# Editing a nanobody against a RelE/ParE family toxin

The target is a type II toxin-antitoxin system RelE/ParE family toxin from Chloroflexota.

Target sequence: MKRTLYFSPIATTALRLLDRRIVRQIWAVIETLRDDPDLLEYRANSLDPSVYGITVAGDVTIWFEILDEQHAIRILDIEE

Starting nanobody, numbered sequentially along the chain: EVQLVESGGGLVQAGGSLRLSCVASGITIDDEFLAWYRQPPGNERDWVATIFDDEIKYADSVKGRFTVSRDNAKNTLYLQMNSLEPEDTATYYCWDLFNNIWGQGTLVTVSS

Predicted structure:
């Protein structure tokens, strides 16, 4: 059903520094990822194709992994 | 050092009510993204509710029965649980997103 959600320390540090309105938008996307990633359009990272990205608010990218064996999503970084 | 300490768990009959507390130190709770999770025996942790700024969201299974609130003077997050059902039996955890810190949990047992 819903996937387990993991955060890297890099991602949590980045979230603290972002505008609170942007954090709310990011969280809504993350909730959709843990529910069903297929509801979102994401792209593979050019340097590591096992890492996916979704851009929010035009310029903030959520970098994550989909861990099918663990039924999990790992949020690796939030990048402006 | 950031710490979260849950309390208020116990044994309650179905239909009953219970209020859980999460006392925070090392942070100011009104600036944080906080959540309640629960772990039923033998299962994974399930999301219950989040609070960030003035926005509170609930899992469908608890909407209308559970209420999140906070007391900034006591630096405490609350979970008021009403109309409790046996399936609400779980260890309840408080979680802080920005620090990725969990409390140790408080056990709630709902008997039929």
């Amino acid at each position: 059903m819903k996937r387990t959600l993991y955060f890297s320390p890099i991602a949590t540090t980045a979230l603290r520094l972002l505008d609170r309105r942007i954090v709310r938008q990011i969280w809504a996307v993350i909730e959709t990822l843990r529910d069903d990633p297929d509801l979102l359009e994401y792209r593979a990272n050019s340097l590591d194709p096992s890492v996916y990205g979704i851009t929010v608010a035009g310029d903030v990218t959520i970098w994550f992994e989909i861990l099918d064996e663990q039924h999990a999503i790992r949020i690796l970084d939030i990048e402006e | 050092e950031v710490q979260l300490v849950e309390s208020g768990g116990g044994l309650v009959q179905a239909g009953g009510s219970l209020r859980l507390s999460c006392v925070a130190s090392g942070i100011t709770i009104d600036d944080e993204f906080l959540a309640w999770y629960r772990q039923p025996p033998g299962n994974e942790r399930d999301w219950v509710a989040t609070i960030f700024d003035d926005e509170i969201k609930y899992a469908d299974s608890v909407k209308g029965r559970f209420t999140v609130s906070r007391d900034n003077a006591k630096n405490t997050l609350y979970l008021q649980m009403n109309s409790l059902e046996p399936e609400d039996t779980a260890t309840y955890y408080c979680w802080d997103l920005f620090n990725n810190i969990w409390g140790q949990g408080t056990l709630v047992t709902v008997s039929s």

Every structure here, and every gain, loss or lack of change, is computed rather than measured.

## Mutant 1: Phe98 to Trp

Changing Phe98 to Trp in the binder's CDR3 lowers predicted affinity. Phe98 rests against the target's Leu15, Arg16 and Val23, whereas the mutant cannot be placed reliably on the target. Tryptophan is also aromatic, but its larger double ring may not fit this patch. The starting nanobody remains the best design so far.

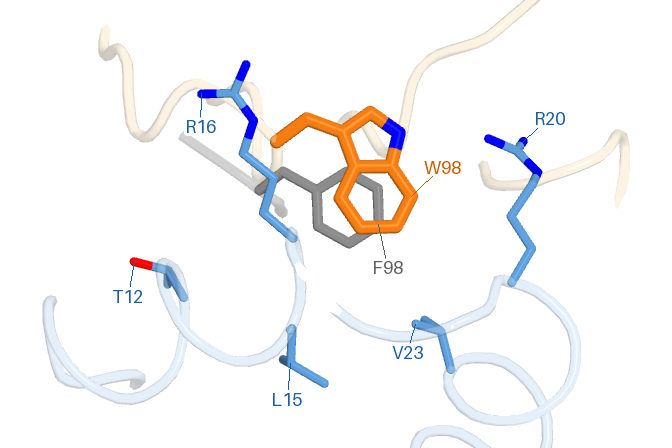
Phe98 to Trp near target Leu15, Arg16 and Val23, with the old side chain gray, the new one orange and target residues blue. Throughout, dashed lines are the polar contacts of just the one model drawn; only those that persist from model to model count as bonds in the text.

## Mutant 2: Asn100 to Ile

Asn100 to Ile, also in CDR3, brings a large predicted gain. Asn100 only grazes the target's Phe7 and Thr12, while Ile100 nestles against Phe7 and Leu15, plausibly covering more nonpolar surface.

Other contacts move too. Binder Phe33 reaches target Arg24, and framework Tyr37 meets target Glu31 and hydrogen-bonds to Trp27. Meanwhile, binder Phe52 and Asp53 let go of Arg24, and Trp95 leaves Phe7. The edit is carried forward.

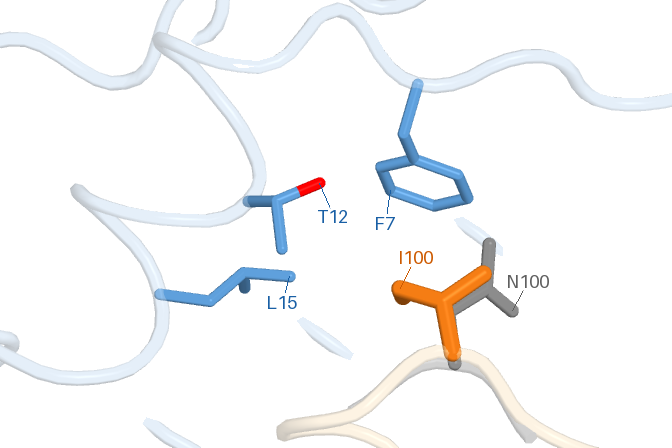
Asn100 to Ile beside target Phe7, Thr12 and Leu15, with the old binder laid onto the new pose.

## Mutant 3: Phe33 to Met, Phe52 to Leu, Ile56 to Arg

With Phe33 to Met in CDR1, plus Phe52 to Leu and Ile56 to Arg in CDR2, predicted affinity falls sharply. The two phenylalanines together cover the target's Arg20, Val23, Arg24 and Trp27, while Ile56 makes no lasting contact. The mutant's binding mode is uncertain. Losing both rings may hurt, as may adding positive charge near target arginines, but the effects cannot be separated. None of the edits is kept.

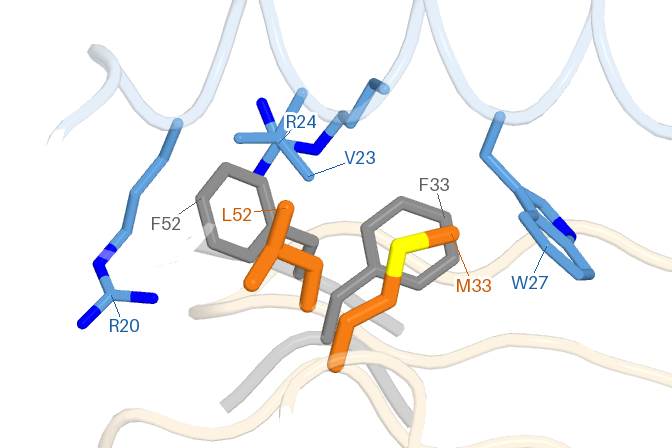
Phe52 to Leu and Phe33 to Met near target Arg20, Val23, Arg24 and Trp27.

## Mutant 4: Leu97 to Ile

Leu97 to Ile in CDR3 is predicted to weaken binding greatly. Leu97 touches the target's Leu15, and with isoleucine no dependable complex emerges. The two side chains are equally large and similarly hydrophobic, so shape is the likely issue: isoleucine branches right beside the backbone, which could disturb the loop or limit its reach. Leu97 stays.

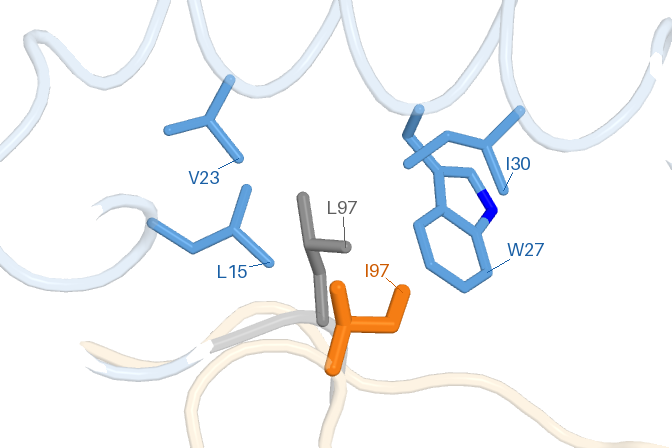
Leu97 to Ile near target Leu15, Val23, Trp27 and Ile30.

## Mutant 5: Phe33 to Gln, Leu97 to Glu, Phe98 to Leu

Combining Phe33 to Gln, Leu97 to Glu and Phe98 to Leu gives a large predicted loss. The original residues lie against the target's Leu15, Val23, Arg24 and Trp27, and the mutant finds no convincing position. Two hydrophobic side chains become polar or charged and a third shrinks, which probably suits this largely nonpolar surface poorly. The set is dropped.

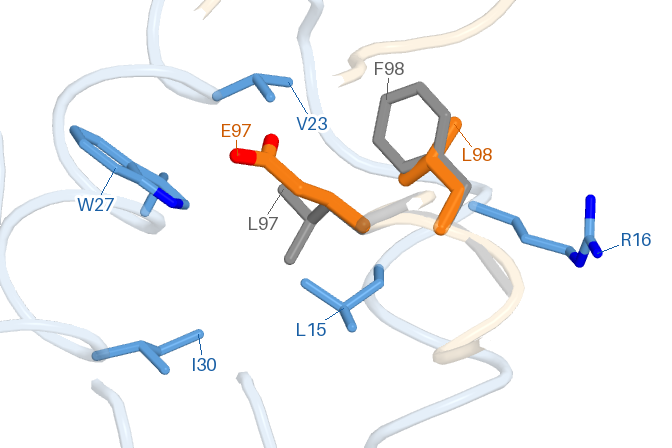
Leu97 to Glu and Phe98 to Leu near target Leu15, Val23 and Trp27, with the mutant laid onto the earlier design's pose.

## Mutant 6: Phe33 to Leu, Ile51 to Phe, Asn99 to Leu

Predicted affinity is much lower with Phe33 to Leu, Ile51 to Phe and Asn99 to Leu. The edits remove the ring facing target Val23, Arg24 and Trp27, enlarge a CDR2 residue that only brushes Arg24, and take away Asn99's side-chain polarity where it hydrogen-bonds to target Arg16. Any of these could contribute, and the modelled complex is too uncertain to say which. All three are discarded.

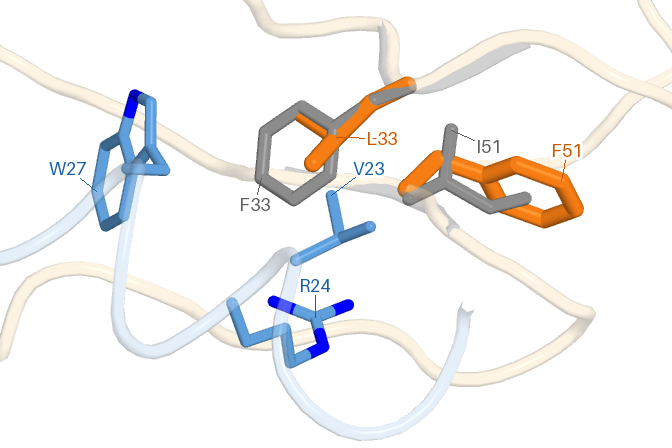
Phe33 to Leu and Ile51 to Phe near target Val23, Arg24 and Trp27, with the mutant laid onto the earlier design's pose.

## Mutant 7: Phe52 to Glu

Phe52 to Glu on its own decreases predicted affinity steeply. Phe52 lies against the target's Arg20 and Val23, and the glutamate mutant has no trustworthy placement. An acid might seem a natural partner for arginine, but the ring probably serves to cover Val23 and the arginine's hydrocarbon stem, which a carboxylate does poorly. Phe52 is retained.

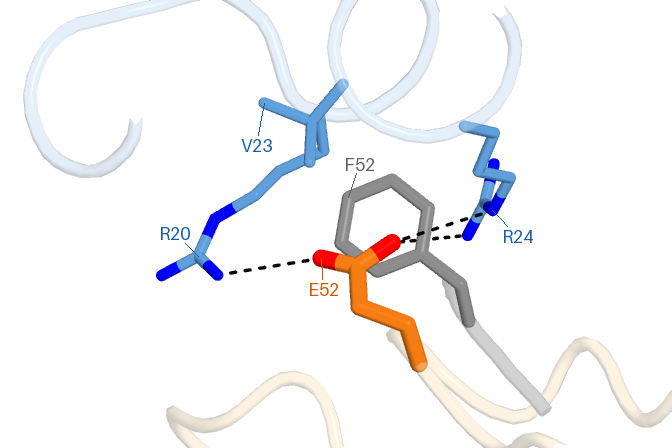
Phe52 to Glu near target Arg20, Val23 and Arg24.

## Mutant 8: Phe33 to Ile

A large predicted loss follows from Phe33 to Ile. Where the ring spans the target's Val23, Arg24 and Trp27, isoleucine reaches only Trp27, and the nanobody shifts. Binder Tyr37 loses its hydrogen bonds to target Trp27 and Glu31. New contacts, from binder Trp47 to target Lys2 and Arg34 and from binder Phe52 to Arg24, do not compensate. A broad ring at position 33 seems to help seat the whole binder, and it stays.

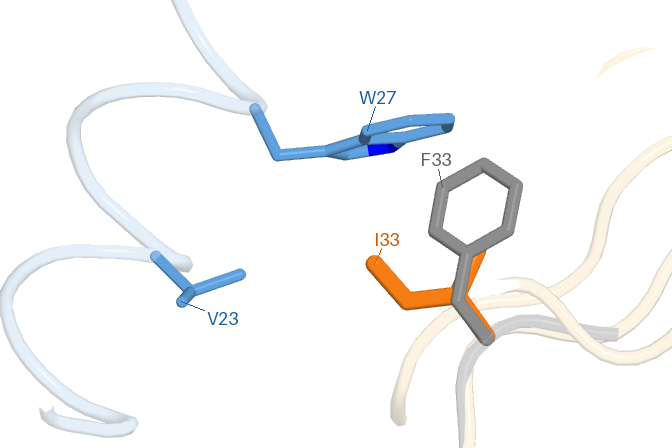
Phe33 to Ile beside target Val23 and Trp27, with the old binder laid onto the new pose.

## Mutant 9: Leu97 to Phe

Leu97 to Phe is predicted to strengthen binding. Leucine touches only the target's Leu15, while phenylalanine also reaches Val23, Trp27 and Ile30. Framework Asp46 gains a salt bridge with target Arg34 as well. The ring appears to fill a hydrophobic hollow that leucine leaves partly empty, without isoleucine's branch next to the backbone. This mutant becomes the best design so far.

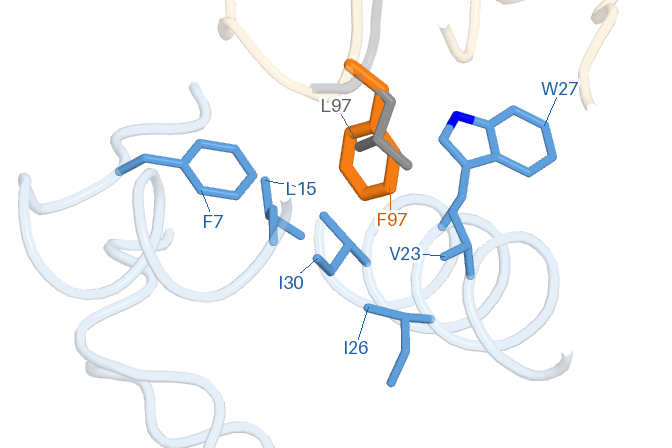
Leu97 to Phe among target Phe7, Leu15, Val23, Ile26, Trp27 and Ile30.

## Mutant 10: Glu32 to Asn, Thr50 to Gly, Ile100 to Tyr

Glu32 to Asn, Thr50 to Gly and Ile100 to Tyr together lower predicted affinity greatly. Glu32 in CDR1 forms a salt bridge with target Arg16, Thr50 in CDR2 hydrogen-bonds to Arg24 and touches Trp27, and Ile100 meets Phe7 and Leu15. The mutant lacks that charge, drops the threonine side chain and adds bulk at position 100. Its placement is unreliable, no single cause stands out, and the edits are set aside.

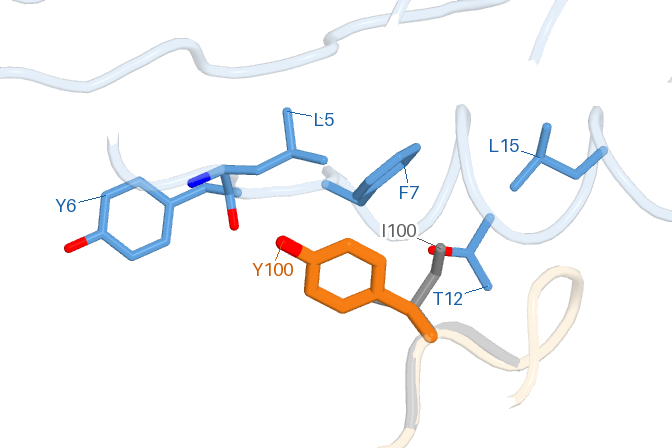
Ile100 to Tyr near target Phe7, Thr12 and Leu15, with the mutant laid onto the earlier design's pose.

## Mutant 11: Glu32 to Asp

Predicted affinity increases with Glu32 to Asp. The shorter acid gives up the salt bridge to target Arg16 and makes no persistent contact of its own. However, binder Asp31 now pairs with target Arg20, and the backbone of binder Phe98 hydrogen-bonds to Arg16. The benefit may therefore be indirect, with neighbouring residues settling into better positions. Asp32 is adopted.

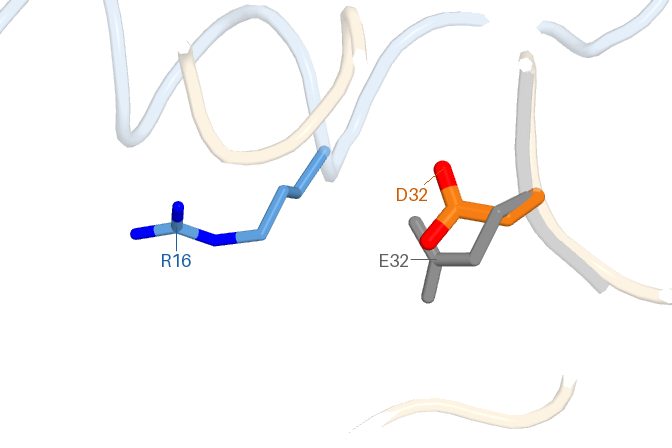
Glu32 to Asp beside target Arg16.

## Mutant 12: Glu55 to Asp

Glu55 to Asp in CDR2 leaves predicted affinity essentially unchanged. Both acids form a salt bridge and a backbone hydrogen bond with the target's Arg24, and aspartate also sits snugly against it. Either length seems able to supply the charge. The best design so far keeps Glu55.

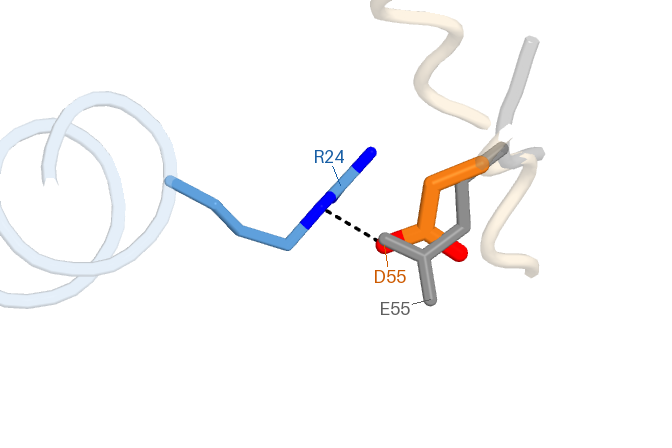
Glu55 to Asp beside target Arg24.

## Mutant 13: Ile51 to Trp, Asp53 to Phe, Glu55 to Tyr

Placing three aromatics in CDR2, through Ile51 to Trp, Asp53 to Phe and Glu55 to Tyr, causes a large predicted loss. Ile51 has only marginal contact with target Arg24, but Asp53 and Glu55 form salt bridges with Arg20 and Arg24 respectively. No credible complex is obtained for the mutant. The missing charges, the added bulk or both could be responsible, and the loop is left as it was.

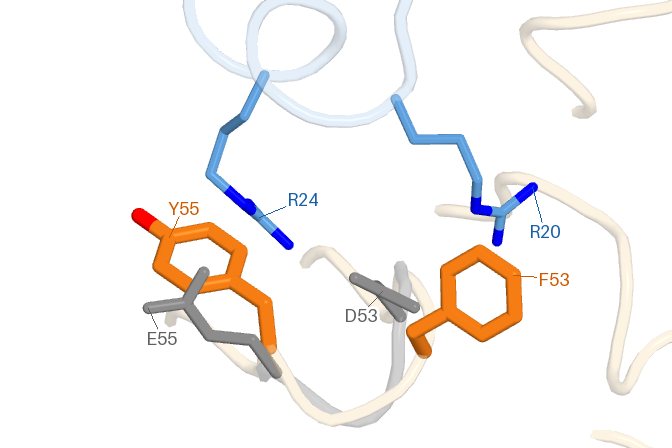
Glu55 to Tyr and Asp53 to Phe near target Arg20 and Arg24, with the mutant laid onto the earlier design's pose.

## Mutant 14: Phe52 to Leu, Phe97 to Leu, Ile100 to Asn

Phe52 to Leu, Phe97 to Leu and Ile100 to Asn are jointly predicted to weaken binding considerably. Leu52 still touches target Arg20 and Val23 and adds Arg24. Leu97, though, keeps only Trp27, giving up Phe7, Leu15, Val23 and Ile30, and Asn100 holds Phe7 but loses Leu15. Binder Phe98 also loses its backbone hydrogen bond to target Arg16. Thinner hydrophobic coverage is a plausible cause, consistent with mutant 9, though no edit is isolated here. None is carried forward.

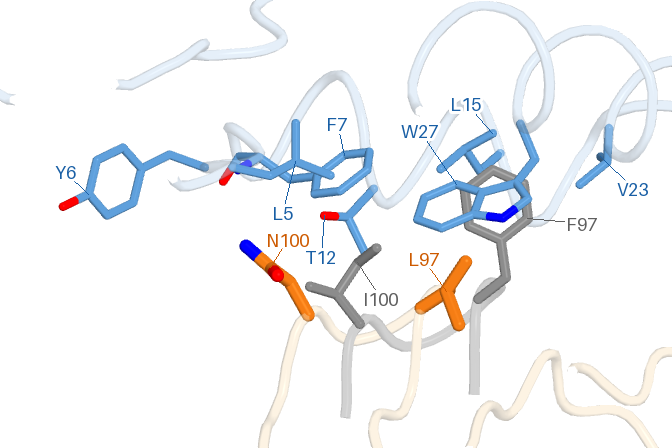
Phe97 to Leu and Ile100 to Asn near target Phe7, Leu15, Val23 and Trp27.

## Mutant 15: Thr50 to Asn, Lys57 to Thr, Phe97 to Glu

Predicted affinity drops a long way with Thr50 to Asn, Lys57 to Thr and Phe97 to Glu. Thr50 engages target Arg24 and Trp27, Lys57 in CDR2 leans on Arg24, and Phe97 fills the hollow around Leu15, Trp27 and Ile30. The mutant's position on the target is unresolved. Burying a charge in that hollow would be costly, but the other edits may share the blame. The set is rejected.

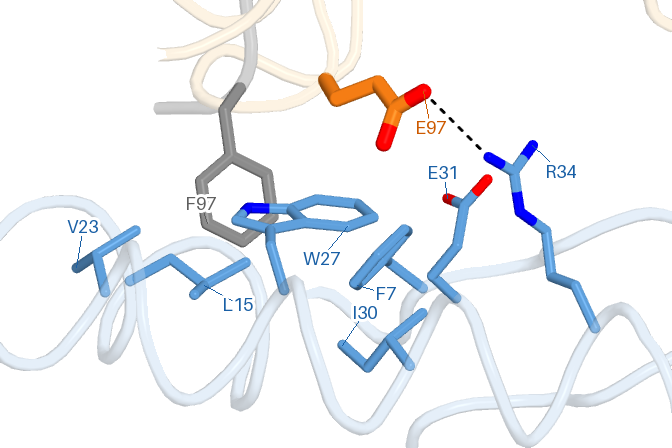
Phe97 to Glu among target Phe7, Leu15, Val23, Trp27 and Ile30.

## Mutant 16: Asp30 to Ser, Glu55 to Asp, Ile100 to Asn

Asp30 to Ser, Glu55 to Asp and Ile100 to Asn yield a predicted gain. In CDR1, Ser30 skims target Arg20, where Asp30 had no regular contact. Asp55 preserves the bonds to Arg24. Asn100 gives up Leu15, but keeps Phe7 and reaches Leu5 on the target's strand, hydrogen-bonding to its backbone.

Binder Trp95 also meets Leu5, and Asp31 trades its salt bridge with target Arg20 for a backbone hydrogen bond. Binder Arg45 and Phe98 lose backbone hydrogen bonds, and Lys57's positive charge comes close to Arg24's. Asp55 alone was neutral, so the other edits or the combination probably account for the gain. All three are kept.

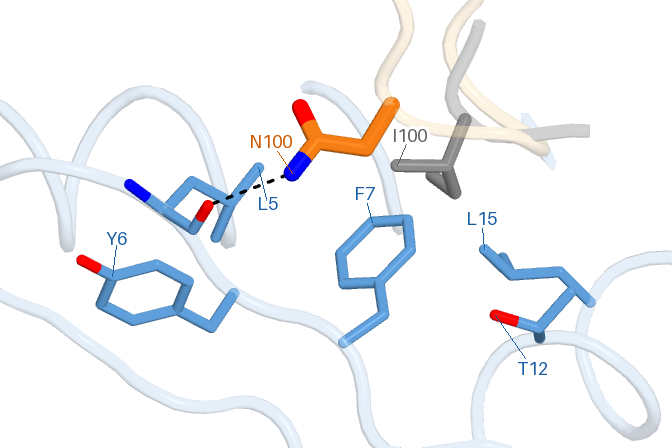
Ile100 to Asn near target Leu5, Phe7 and Leu15.

## Mutant 17: Asn100 to Leu

With Asn100 to Leu, predicted affinity is lower. Leucine contacts the target's Phe7, Thr12 and Leu15 but cannot make asparagine's hydrogen bond to the Leu5 backbone, and binder Trp95 loses Leu5 too. Position 100 seems to depend on context: hydrophobic isoleucine helped when asparagine made little contact, whereas an asparagine that engages the strand outperforms leucine. Asn100 stays.

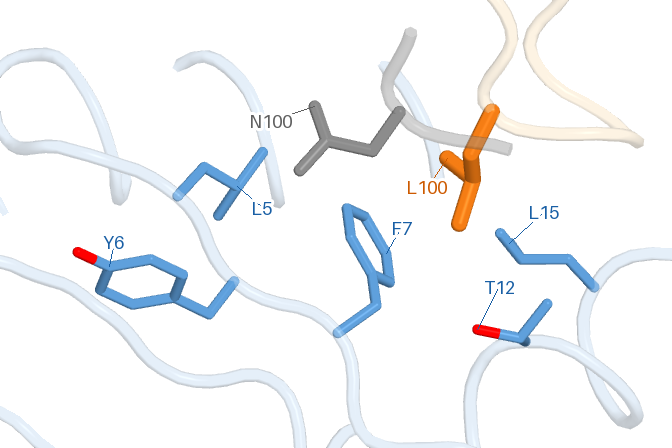
Asn100 to Leu near target Leu5, Phe7, Thr12 and Leu15.

## Mutant 18: Phe98 to Ser

Phe98 to Ser produces a large predicted loss. Phe98 covers the target's Leu15 and Val23, and the serine mutant cannot be positioned with any certainty. A small polar side chain probably leaves that patch bare. Since tryptophan also did worse, phenylalanine appears close to the preferred size, and it is retained.

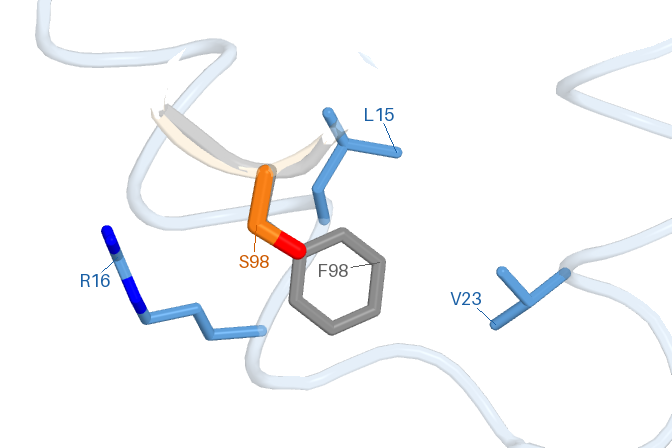
Phe98 to Ser near target Leu15, Arg16 and Val23, with the mutant laid onto the earlier design's pose.

## The best design overall

Mutant 16 is the best design, with a confidently modelled interface and much higher predicted affinity than the starting nanobody. It carries Asp30 to Ser, Glu32 to Asp, Glu55 to Asp and Leu97 to Phe, with position 100 back at asparagine.

Final sequence: EVQLVESGGGLVQAGGSLRLSCVASGITISDDFLAWYRQPPGNERDWVATIFDDDIKYADSVKGRFTVSRDNAKNTLYLQMNSLEPEDTATYYCWDFFNNIWGQGTLVTVSS

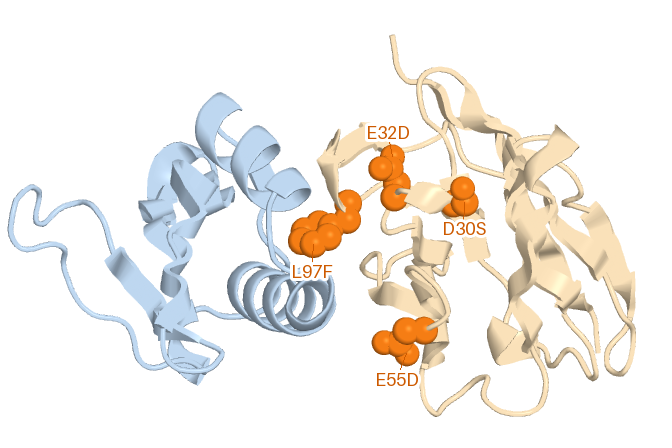
The whole final complex, with the target pale blue, the binder pale orange and the side chains that differ from the start as orange spheres.

## What this target wants from a binder

The predictions favor phenylalanine at binder positions 33, 52, 97 and 98. Phe97 fills the hollow formed by target Phe7, Leu15, Ile26, Trp27 and Ile30. Phe98 covers Leu15 and Val23, Phe33 spans Val23, Arg24 and Trp27, and Phe52 lies across Arg20 and Val23. Binder Trp47 and Trp95 add further contact with Trp27.

Around this core, the favored design offers polar partners. Binder Asp53 pairs with target Arg20, either acid at position 55 pairs with Arg24, and Thr50 and Asn99 hydrogen-bond to Arg24 and Arg16 respectively. These rest mostly on modelled contacts, since their polar character was removed only in combined edits. The framework contributes as well, with Tyr37 bonding to target Trp27 and Glu31, and Glu44 and Asp46 engaging Lys2. Aspartate is favored over glutamate at binder position 32, and asparagine suits position 100 when it can reach the target's Leu5 backbone.

The predictions argue against isoleucine at binder positions 33 and 97, an acid at 52, and either tryptophan or serine at 98. In this core, shape appears to matter as much as hydrophobicity, and a nearby target arginine is no reason to trade a well-seated ring for a charge.